Q: How does a binder grip a site where a small nonpolar patch lies among charged and hydrogen-bonding groups? The target is a bacterial phosphohydrolase and the binder is a nanobody, numbered sequentially along its chain.

Target sequence: MRSGSQSAILKYAEIIALTHHEKWDGSGYPKGLKGEKIPQAGRIVAICDVFDALTSVRPYKKAWSLKDTFSHLEEQKGSHFDPKIVPLFLDITPKLLKIQKQYGDPLPEN

Starting nanobody: QVQLVESGGGLVQPGRSLRLSCAASGYSGTFALMAWYRQAPGKQRELVASITSKGRTKYADSVKGRFTISRDNGKNTVYLQMNSLKPEDTAVYYCNVGYYDYWGQGTQVTVSS

The two are predicted to dock like this:
């Protein structure tokens, strides 16, 4: 049993775990939350989770190219993903990867 | 809970056709990406074909021109039409949805020479 109160970190982790499978259009799970009823942390992690799943190497798949991945995220804007967050994600990600390449440090995956 | 039911496997002679289907239940939305994978004995599981909710497809080189993936978004069902089957197509075929989160139990396809 946890003593005292939950830390803010543990609370946000719980929120993300409970909501990162919700979809912007309300077709996700477990609660079918729609739009801004999904906590923002869950909306952000949903995009990151799919980006990571597509761009990661698995024994049975090669990583998707950034072009194909971005095309897929754009295809799912407004349905799976928050339509305001997708453009921001698409804008910042190439800039972060360019910095990573310049300094040789890979971005985290998985 | 998402449940996947695969069907359509069997034993066939080379040159014949099979149609696999996989129905997903327990999910009210449309899966953005549905796929068929296969695993032959002693080998790693590999992509056969995938299809997005907008109809964009990808195929392994070994099946292009012979296999066709399709889906019914309203029923969350994905199909694999397998024509001109070859012995090397022998494998357990798995459907996958949810960006690798959900896998069917597999259906055996055996093409005897």
């Amino acid at each position: 049993m946890r003593s005292g109160s939950q830390s803010a970190i543990l609370k946000y982790a719980e929120i993300i775990a409970l909501t990162h499978h919700e979809k912007w259009d309300g077709s996700g799970y477990p609660k079918g939350l729609k739009g801004e009823k999904i906590p923002q942390a869950g909306r952000i992690v949903a995009i990151c989770d799919v980006f990571d799943a597509l761009t990661s190497v698995r024994p049975y798949k090669k990583a998707w190219s950034l072009k194909d991945t971005f095309s897929h995220l754009e295809e799912q804007k407004g349905s799976h993903f928050d339509p305001k967050i997708v453009p921001l994600f698409l804008d910042i990600t190439p800039k972060l990867l360019k910095i990573q390449k310049q300094y040789g440090d890979p971005l985290p995956e998985n | 809970q998402v449940q996947l039911v695969e069907s359509g496997g069997g034993l066939v002679q080379p040159g014949r056709s099979l149609r696999l289907s996989c129905a997903a239940s327990g999910y009210s939305g449309t899966f953005a990406l549905m796929a068929w994978y296969r695993q032959a004995p002693g080998k790693q599981r590999e992509l056969v074909a995938s299809i997005t909710s907008k109809g964009r497809t990808k195929y392994a080189d070994s099946v292009k021109g012979r296999f066709t993936i399709s889906r019914d978004n309203g029923k969350n069902t994905v199909y694999l039409q397998m024509n001109s089957l070859k012995p090397e197509d022998t494998a357990v075929y798995y459907c996958n949805v949810g960006y690798y989160d959900y896998w069917g139990q597999g259906t055996q396809v055996t093409v005897s020479s």

A: It has to cover nonpolar surface while offering partners to the polar groups it buries. This site spans helices bearing Val50, Leu54, Asp68, His72, Glu75 and Gln76, and loops bearing Lys23, Tyr60, Lys61 and His80. All structures and outcomes here are predicted, and none is measured. Each round makes a substitution in the baseline, the best design so far.

Q: What happens with binder Ser53 to Leu, in CDR2?

A: It comes out behind in the prediction. Serine hydrogen-bonds to target Gln76, whereas leucine has no polar side-chain group and finds no lasting contact. Contacts around target Lys61 also shift, but the lost bond is a plausible cause.

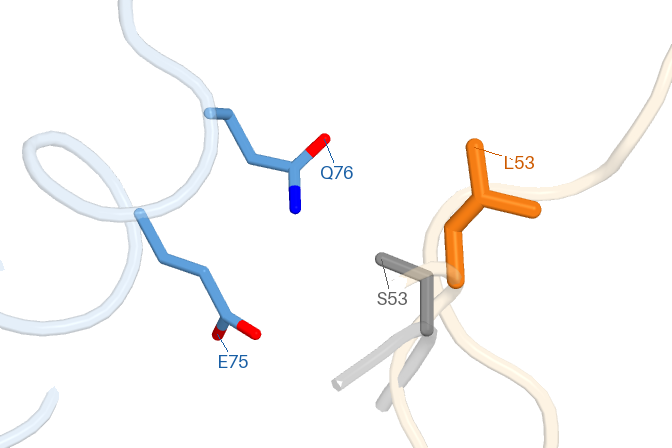
Binder Ser53 to Leu, with the old side chain gray, the new one orange, and target Glu75 and Gln76 blue. The close-ups each come from a single predicted structure, whose polar contacts are dashed; the text follows the consensus of the predictions, so the two can differ.

Q: And Lys58 to Trp, in the same loop?

A: The variant is far less likely to bind, by the model. Lysine forms a salt bridge with target Asp68, which a bulky, neutral indole cannot reproduce. That explanation is an inference, since the variant cannot be placed reliably on the target.

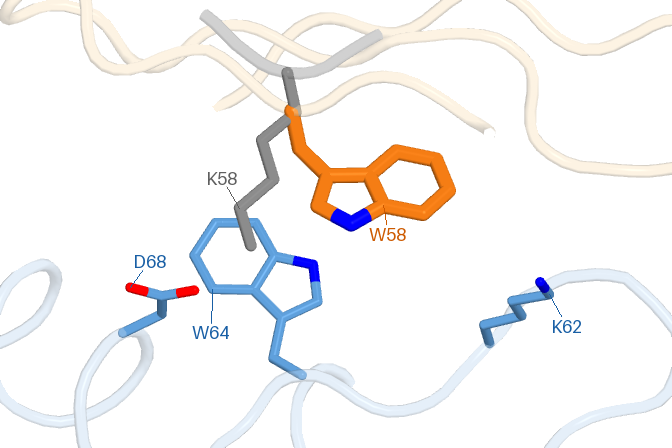
Binder Lys58 to Trp, with target Lys62, Trp64 and Asp68.

Q: How does binder Lys54 to Tyr, also in CDR2, fare?

A: It is expected to be a much weaker binder. Lysine lies against target Glu75 and hydrogen-bonds to it through its own backbone. The tyrosine variant has no dependable binding arrangement; perhaps a rigid ring fits less easily than a flexible, positive chain.

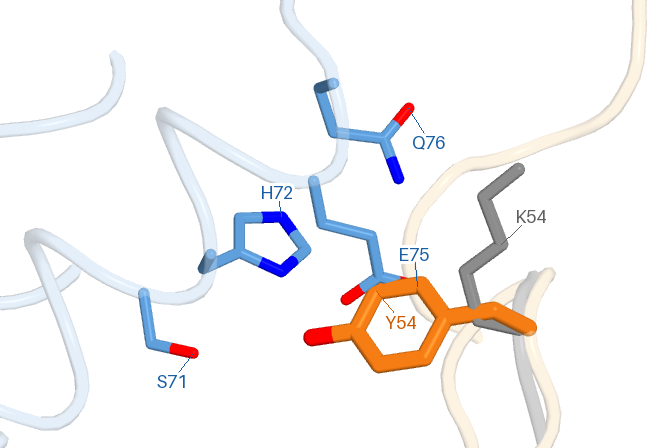
Binder Lys54 to Tyr, laid onto the earlier design's pose, with target Ser71, His72, Glu75 and Gln76.

Q: What about Tyr100 to Gln, in CDR3?

A: The prediction is about level, so the baseline stays. The ring's packing against target Ala53, Tyr60 and Lys61 gives way to a hydrogen bond from glutamine's backbone to Lys61. Binder Tyr37, Asn96 and Asp101 also engage that lysine, which may compensate.

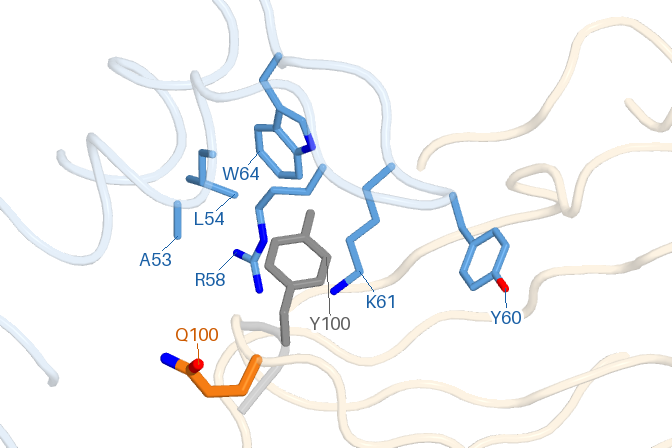
Binder Tyr100 to Gln, with target Ala53, Tyr60 and Lys61.

Q: And binder Tyr100 to His?

A: The modelled interface holds about steady, and tyrosine is kept. Histidine trades the old packing for a hydrogen bond to target Asp49 and another, through its backbone, to Lys61. New polar contacts need not bring a net gain.

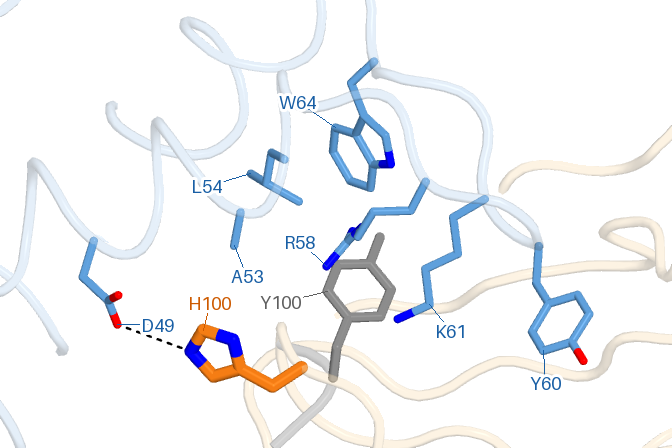
Binder Tyr100 to His, with target Asp49, Ala53, Tyr60 and Lys61.

Q: What does Ala32 to Ser, in CDR1, do?

A: The modelled interface improves greatly, and this becomes the baseline. Alanine simply rests against target Gln76. Serine hydrogen-bonds to target Lys23 and His80 and sits against the histidine, so its hydroxyl appears to satisfy polar neighbours with little added bulk. Nearby, binder Thr30 gains a backbone-to-backbone bond with target Ser27. There are losses too, including the bond from binder Tyr27 to target Lys23 and the salt bridge from binder Arg56 to target Glu75.

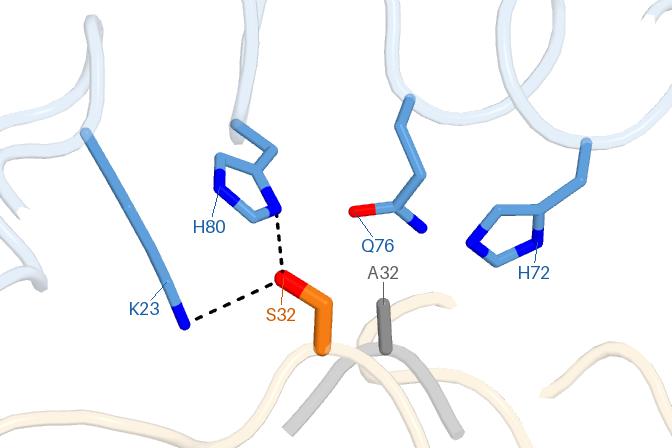
Binder Ala32 to Ser, with target Lys23, His72, Gln76 and His80.

Q: With Ser32 in place, how does binder Tyr100 to Thr compare?

A: It is expected to be a weaker binder. In this baseline, tyrosine lies against target His21, Asp49 and Ala53 and hydrogen-bonds to Asp49. Threonine retains only the bond from its backbone to target Lys61, though the lost contacts may not be the cause.

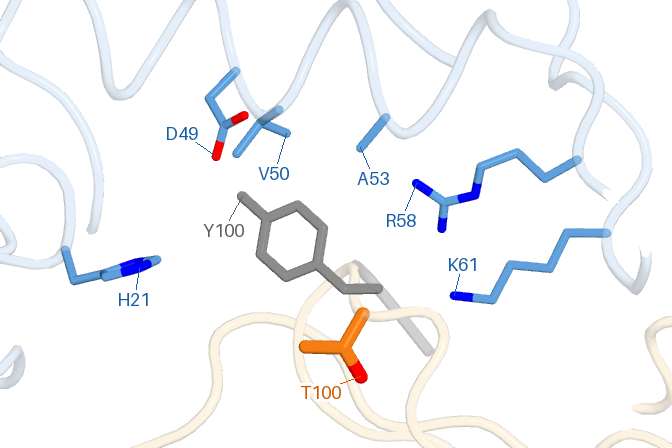
Binder Tyr100 to Thr, with target His21, Asp49, Ala53 and Lys61.

Q: What of its CDR3 neighbour, Tyr99 to Leu?

A: That falls far behind in the prediction. Tyrosine covers target Val50, Leu54, His72 and His80 and hydrogen-bonds to His72. Leucine keeps the aliphatic contacts but reaches neither histidine, suggesting that nonpolar character alone is insufficient here.

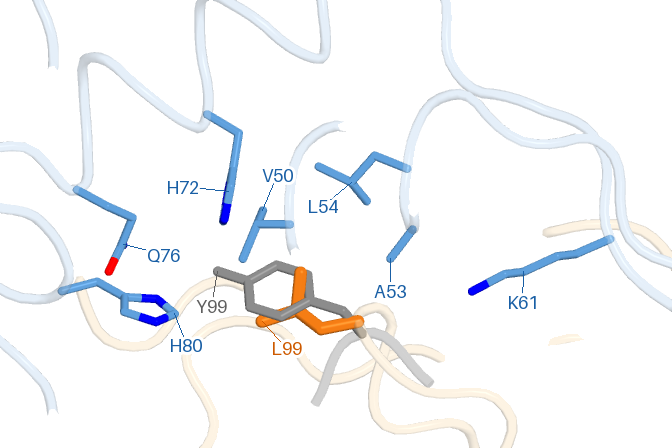
Binder Tyr99 to Leu, with target Val50, Leu54, His72 and His80.

Q: And binder Tyr100 to Leu?

A: The modelled interface deteriorates sharply. Leucine holds none of tyrosine's contacts with target His21, Asp49, Ala53 or Lys61, and binder Asn96 loses its hydrogen bond to Lys61 as well.

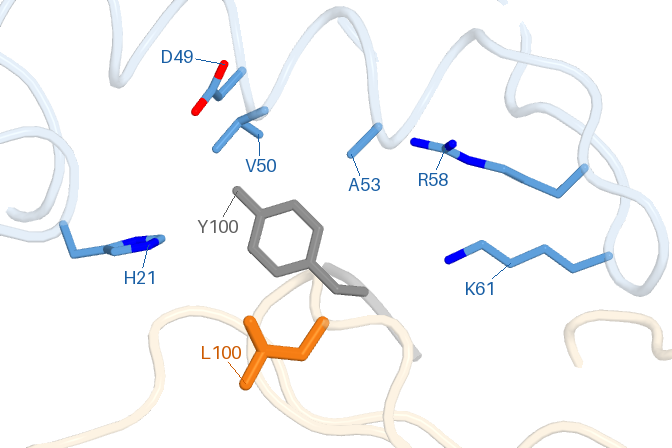
Binder Tyr100 to Leu, with target His21, Asp49, Ala53 and Lys61.

Q: What follows from binder Tyr100 to Gly?

A: It is about as likely to bind as the baseline, by the model, and is not carried forward. Like leucine, glycine gives up tyrosine's contacts and the Asn96 bond. Binder Lys54 gains a bond to the backbone of target Lys77, but the contacts do not really explain why glycine is tolerated when leucine and threonine are not.

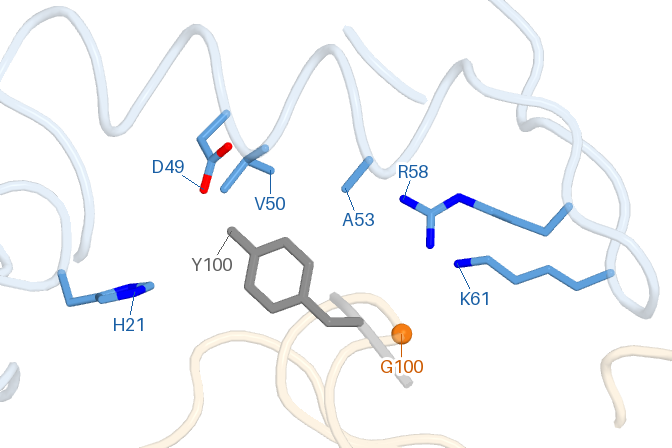
Binder Tyr100 to Gly, with target His21, Asp49, Ala53 and Lys61.

Q: How does the round with Thr52 to Arg, in CDR2, go?

A: A much weaker binder is expected. Threonine nestles against target Glu75 and hydrogen-bonds to it. Arginine has the complementary charge, yet the variant yields no trustworthy placement, possibly because so long a side chain lacks room.

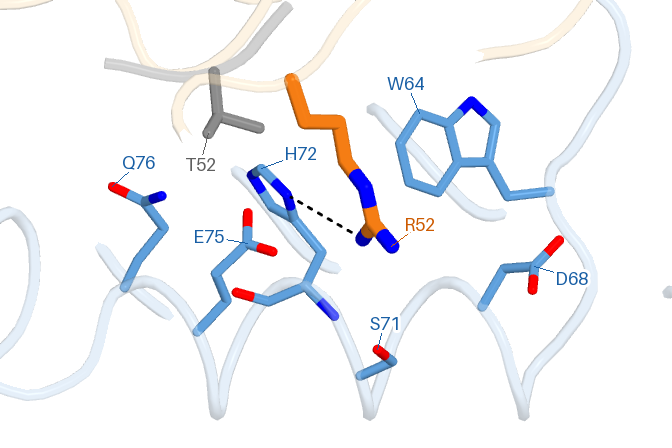
Binder Thr52 to Arg, with target Asp68, His72, Glu75 and Gln76.

Q: What about binder Tyr99 to Phe?

A: By the model, it is far less likely to bind. The ring still meets target Val50, Leu54 and His80, but both the packing and the hydrogen bond with His72 disappear. Since only a hydroxyl is removed, that group seems important, although binder Arg56 and Tyr100 also lose contacts.

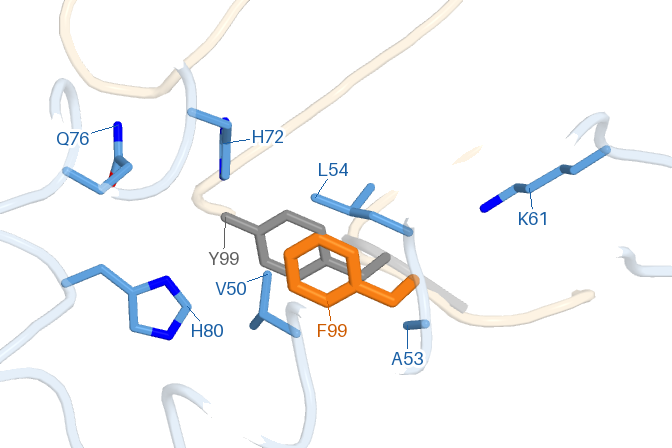
Binder Tyr99 to Phe, with target Val50, Leu54, His72 and His80.

Q: And binder Thr52 to Asn?

A: It comes out far behind in the prediction. Asparagine still hydrogen-bonds to target Glu75 but leans on His72 instead. Some starting contacts return, while binder Thr30, Lys54 and Arg56 lose bonds to target Ser27, Glu75 and Ser71, respectively. Threonine's compact, branched shape may help seat the surrounding residues.

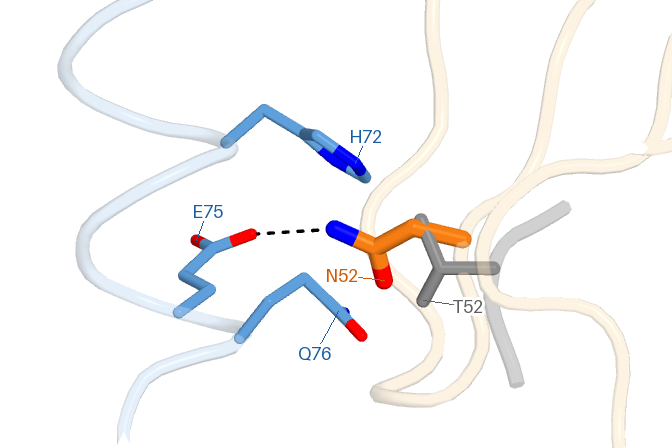
Binder Thr52 to Asn, with target His72, Glu75 and Gln76.

Q: What does Arg56 to Glu, in CDR2, do?

A: The modelled interface deteriorates greatly. Arginine hydrogen-bonds to the side chain and backbone of target Ser71 and lies along Glu75. Glutamate loses those bonds and puts a negative charge beside Glu75. Repulsion probably contributes, and binder Thr52 also loses its hold on that residue.

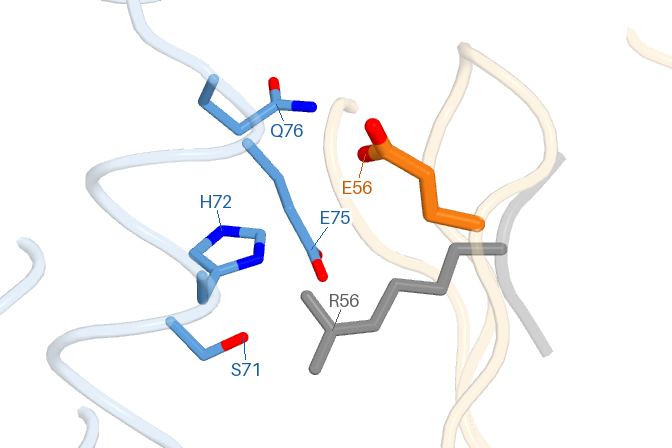
Binder Arg56 to Glu, with target Ser71, His72, Glu75 and Gln76.

Q: How about binder Lys58 to Arg?

A: Predicted binding is essentially unchanged, and lysine stays. Either side chain forms the salt bridge with target Asp68, which suggests that positive charge is what this position needs.

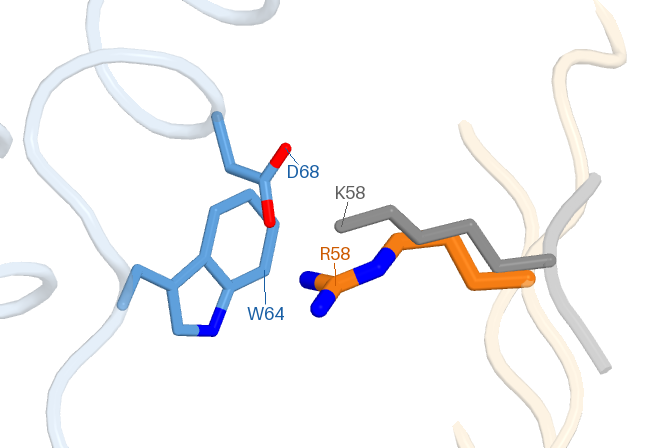
Binder Lys58 to Arg, with target Trp64 and Asp68.

Q: And binder Lys54 to Arg?

A: It comes out ahead in the prediction and joins Ser32 in the baseline. Like the lysine, arginine lies against target Glu75 and bonds to its backbone, but it also bonds to the backbone of target Lys77. Its broad guanidinium group carries several hydrogen-bond donors, which plausibly lets it span neighbouring carbonyls.

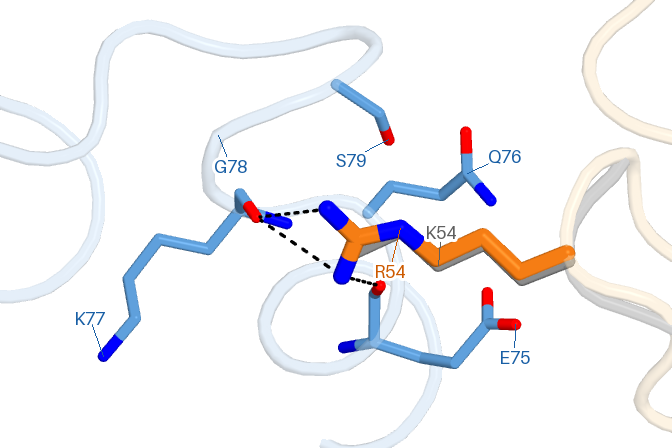
Binder Lys54 to Arg, with target Glu75, Gln76, Lys77, Gly78 and Ser79.

Q: On that baseline, what happens with binder Thr52 to Gln?

A: It is expected to bind much more weakly. Glutamine swaps threonine's hydrogen bond to target Glu75 for bonds to His72 and Gln76. Meanwhile, binder Ser32 loses a bond it makes to Gln76 in this baseline, and binder Arg56 releases the backbone of target Ser71. A larger residue here again seems to disturb its neighbours.

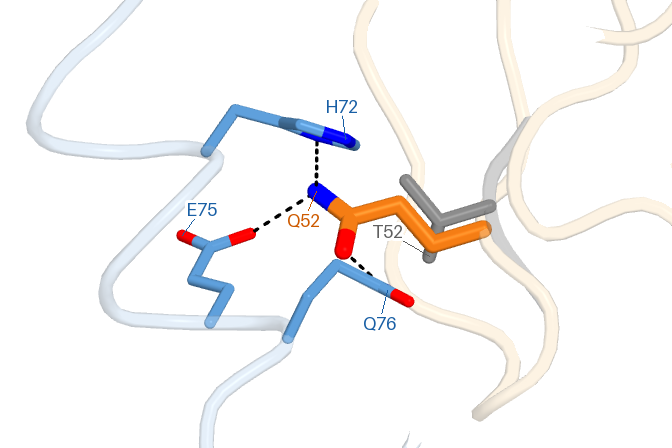
Binder Thr52 to Gln, with target His72, Glu75 and Gln76.

Q: And binder Tyr99 to Leu, now alongside Arg54?

A: The prediction again puts it far behind. Leucine touches only target Val50, giving up Leu54, His80 and the hydrogen-bonded His72. The change in CDR2 does not appear to make tyrosine dispensable.

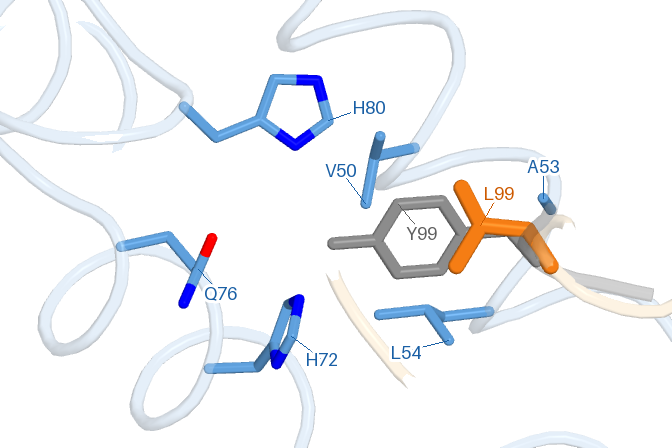
Binder Tyr99 to Leu, with target Val50, Leu54, His72 and His80.

Q: Which design is best overall?

A: The one carrying Ala32 to Ser and Lys54 to Arg. It comes out far ahead of the start in the prediction, and its interface is modelled with confidence.

Final nanobody: QVQLVESGGGLVQPGRSLRLSCAASGYSGTFSLMAWYRQAPGKQRELVASITSRGRTKYADSVKGRFTISRDNGKNTVYLQMNSLKPEDTAVYYCNVGYYDYWGQGTQVTVSS

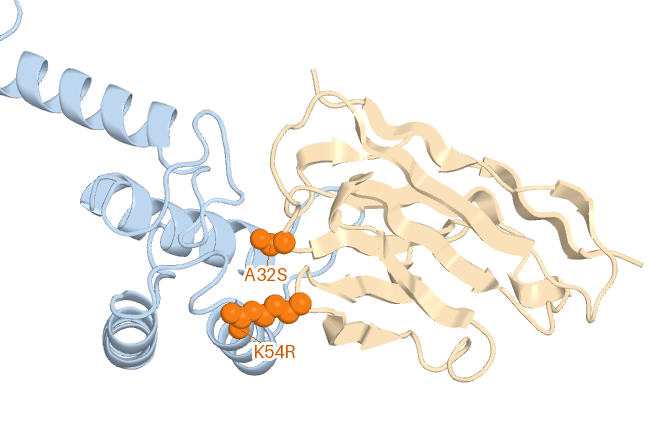
The whole final complex, with the target pale blue, the binder pale orange, and binder Ser32 and Arg54 side chains as orange spheres.

Q: What does this target want from a binder?

A: The predictions favor tyrosine at binder position 99, with a ring to cover target Val50, Leu54 and His80 and a hydroxyl for His72. At binder position 32 they favor a small, polar serine, within reach of target Lys23, Gln76 and His80.

In CDR2 they favor compact hydroxyl residues, Thr52 and Ser53, facing target Glu75 and Gln76. Around these belong long, positive side chains: Arg54 for the target backbone at Glu75 and Lys77, Arg56 for target Ser71, and lysine or arginine at binder position 58 for target Asp68.

They disfavor larger residues at binder position 52, leucine at 53, the aromatic replacements tried at 54 and 58, negative charge at 56, and leucine or even phenylalanine at 99. Binder position 100 follows no simple rule: glutamine, histidine and glycine are each tolerated on the baseline tested, while threonine and especially leucine are predicted to weaken binding.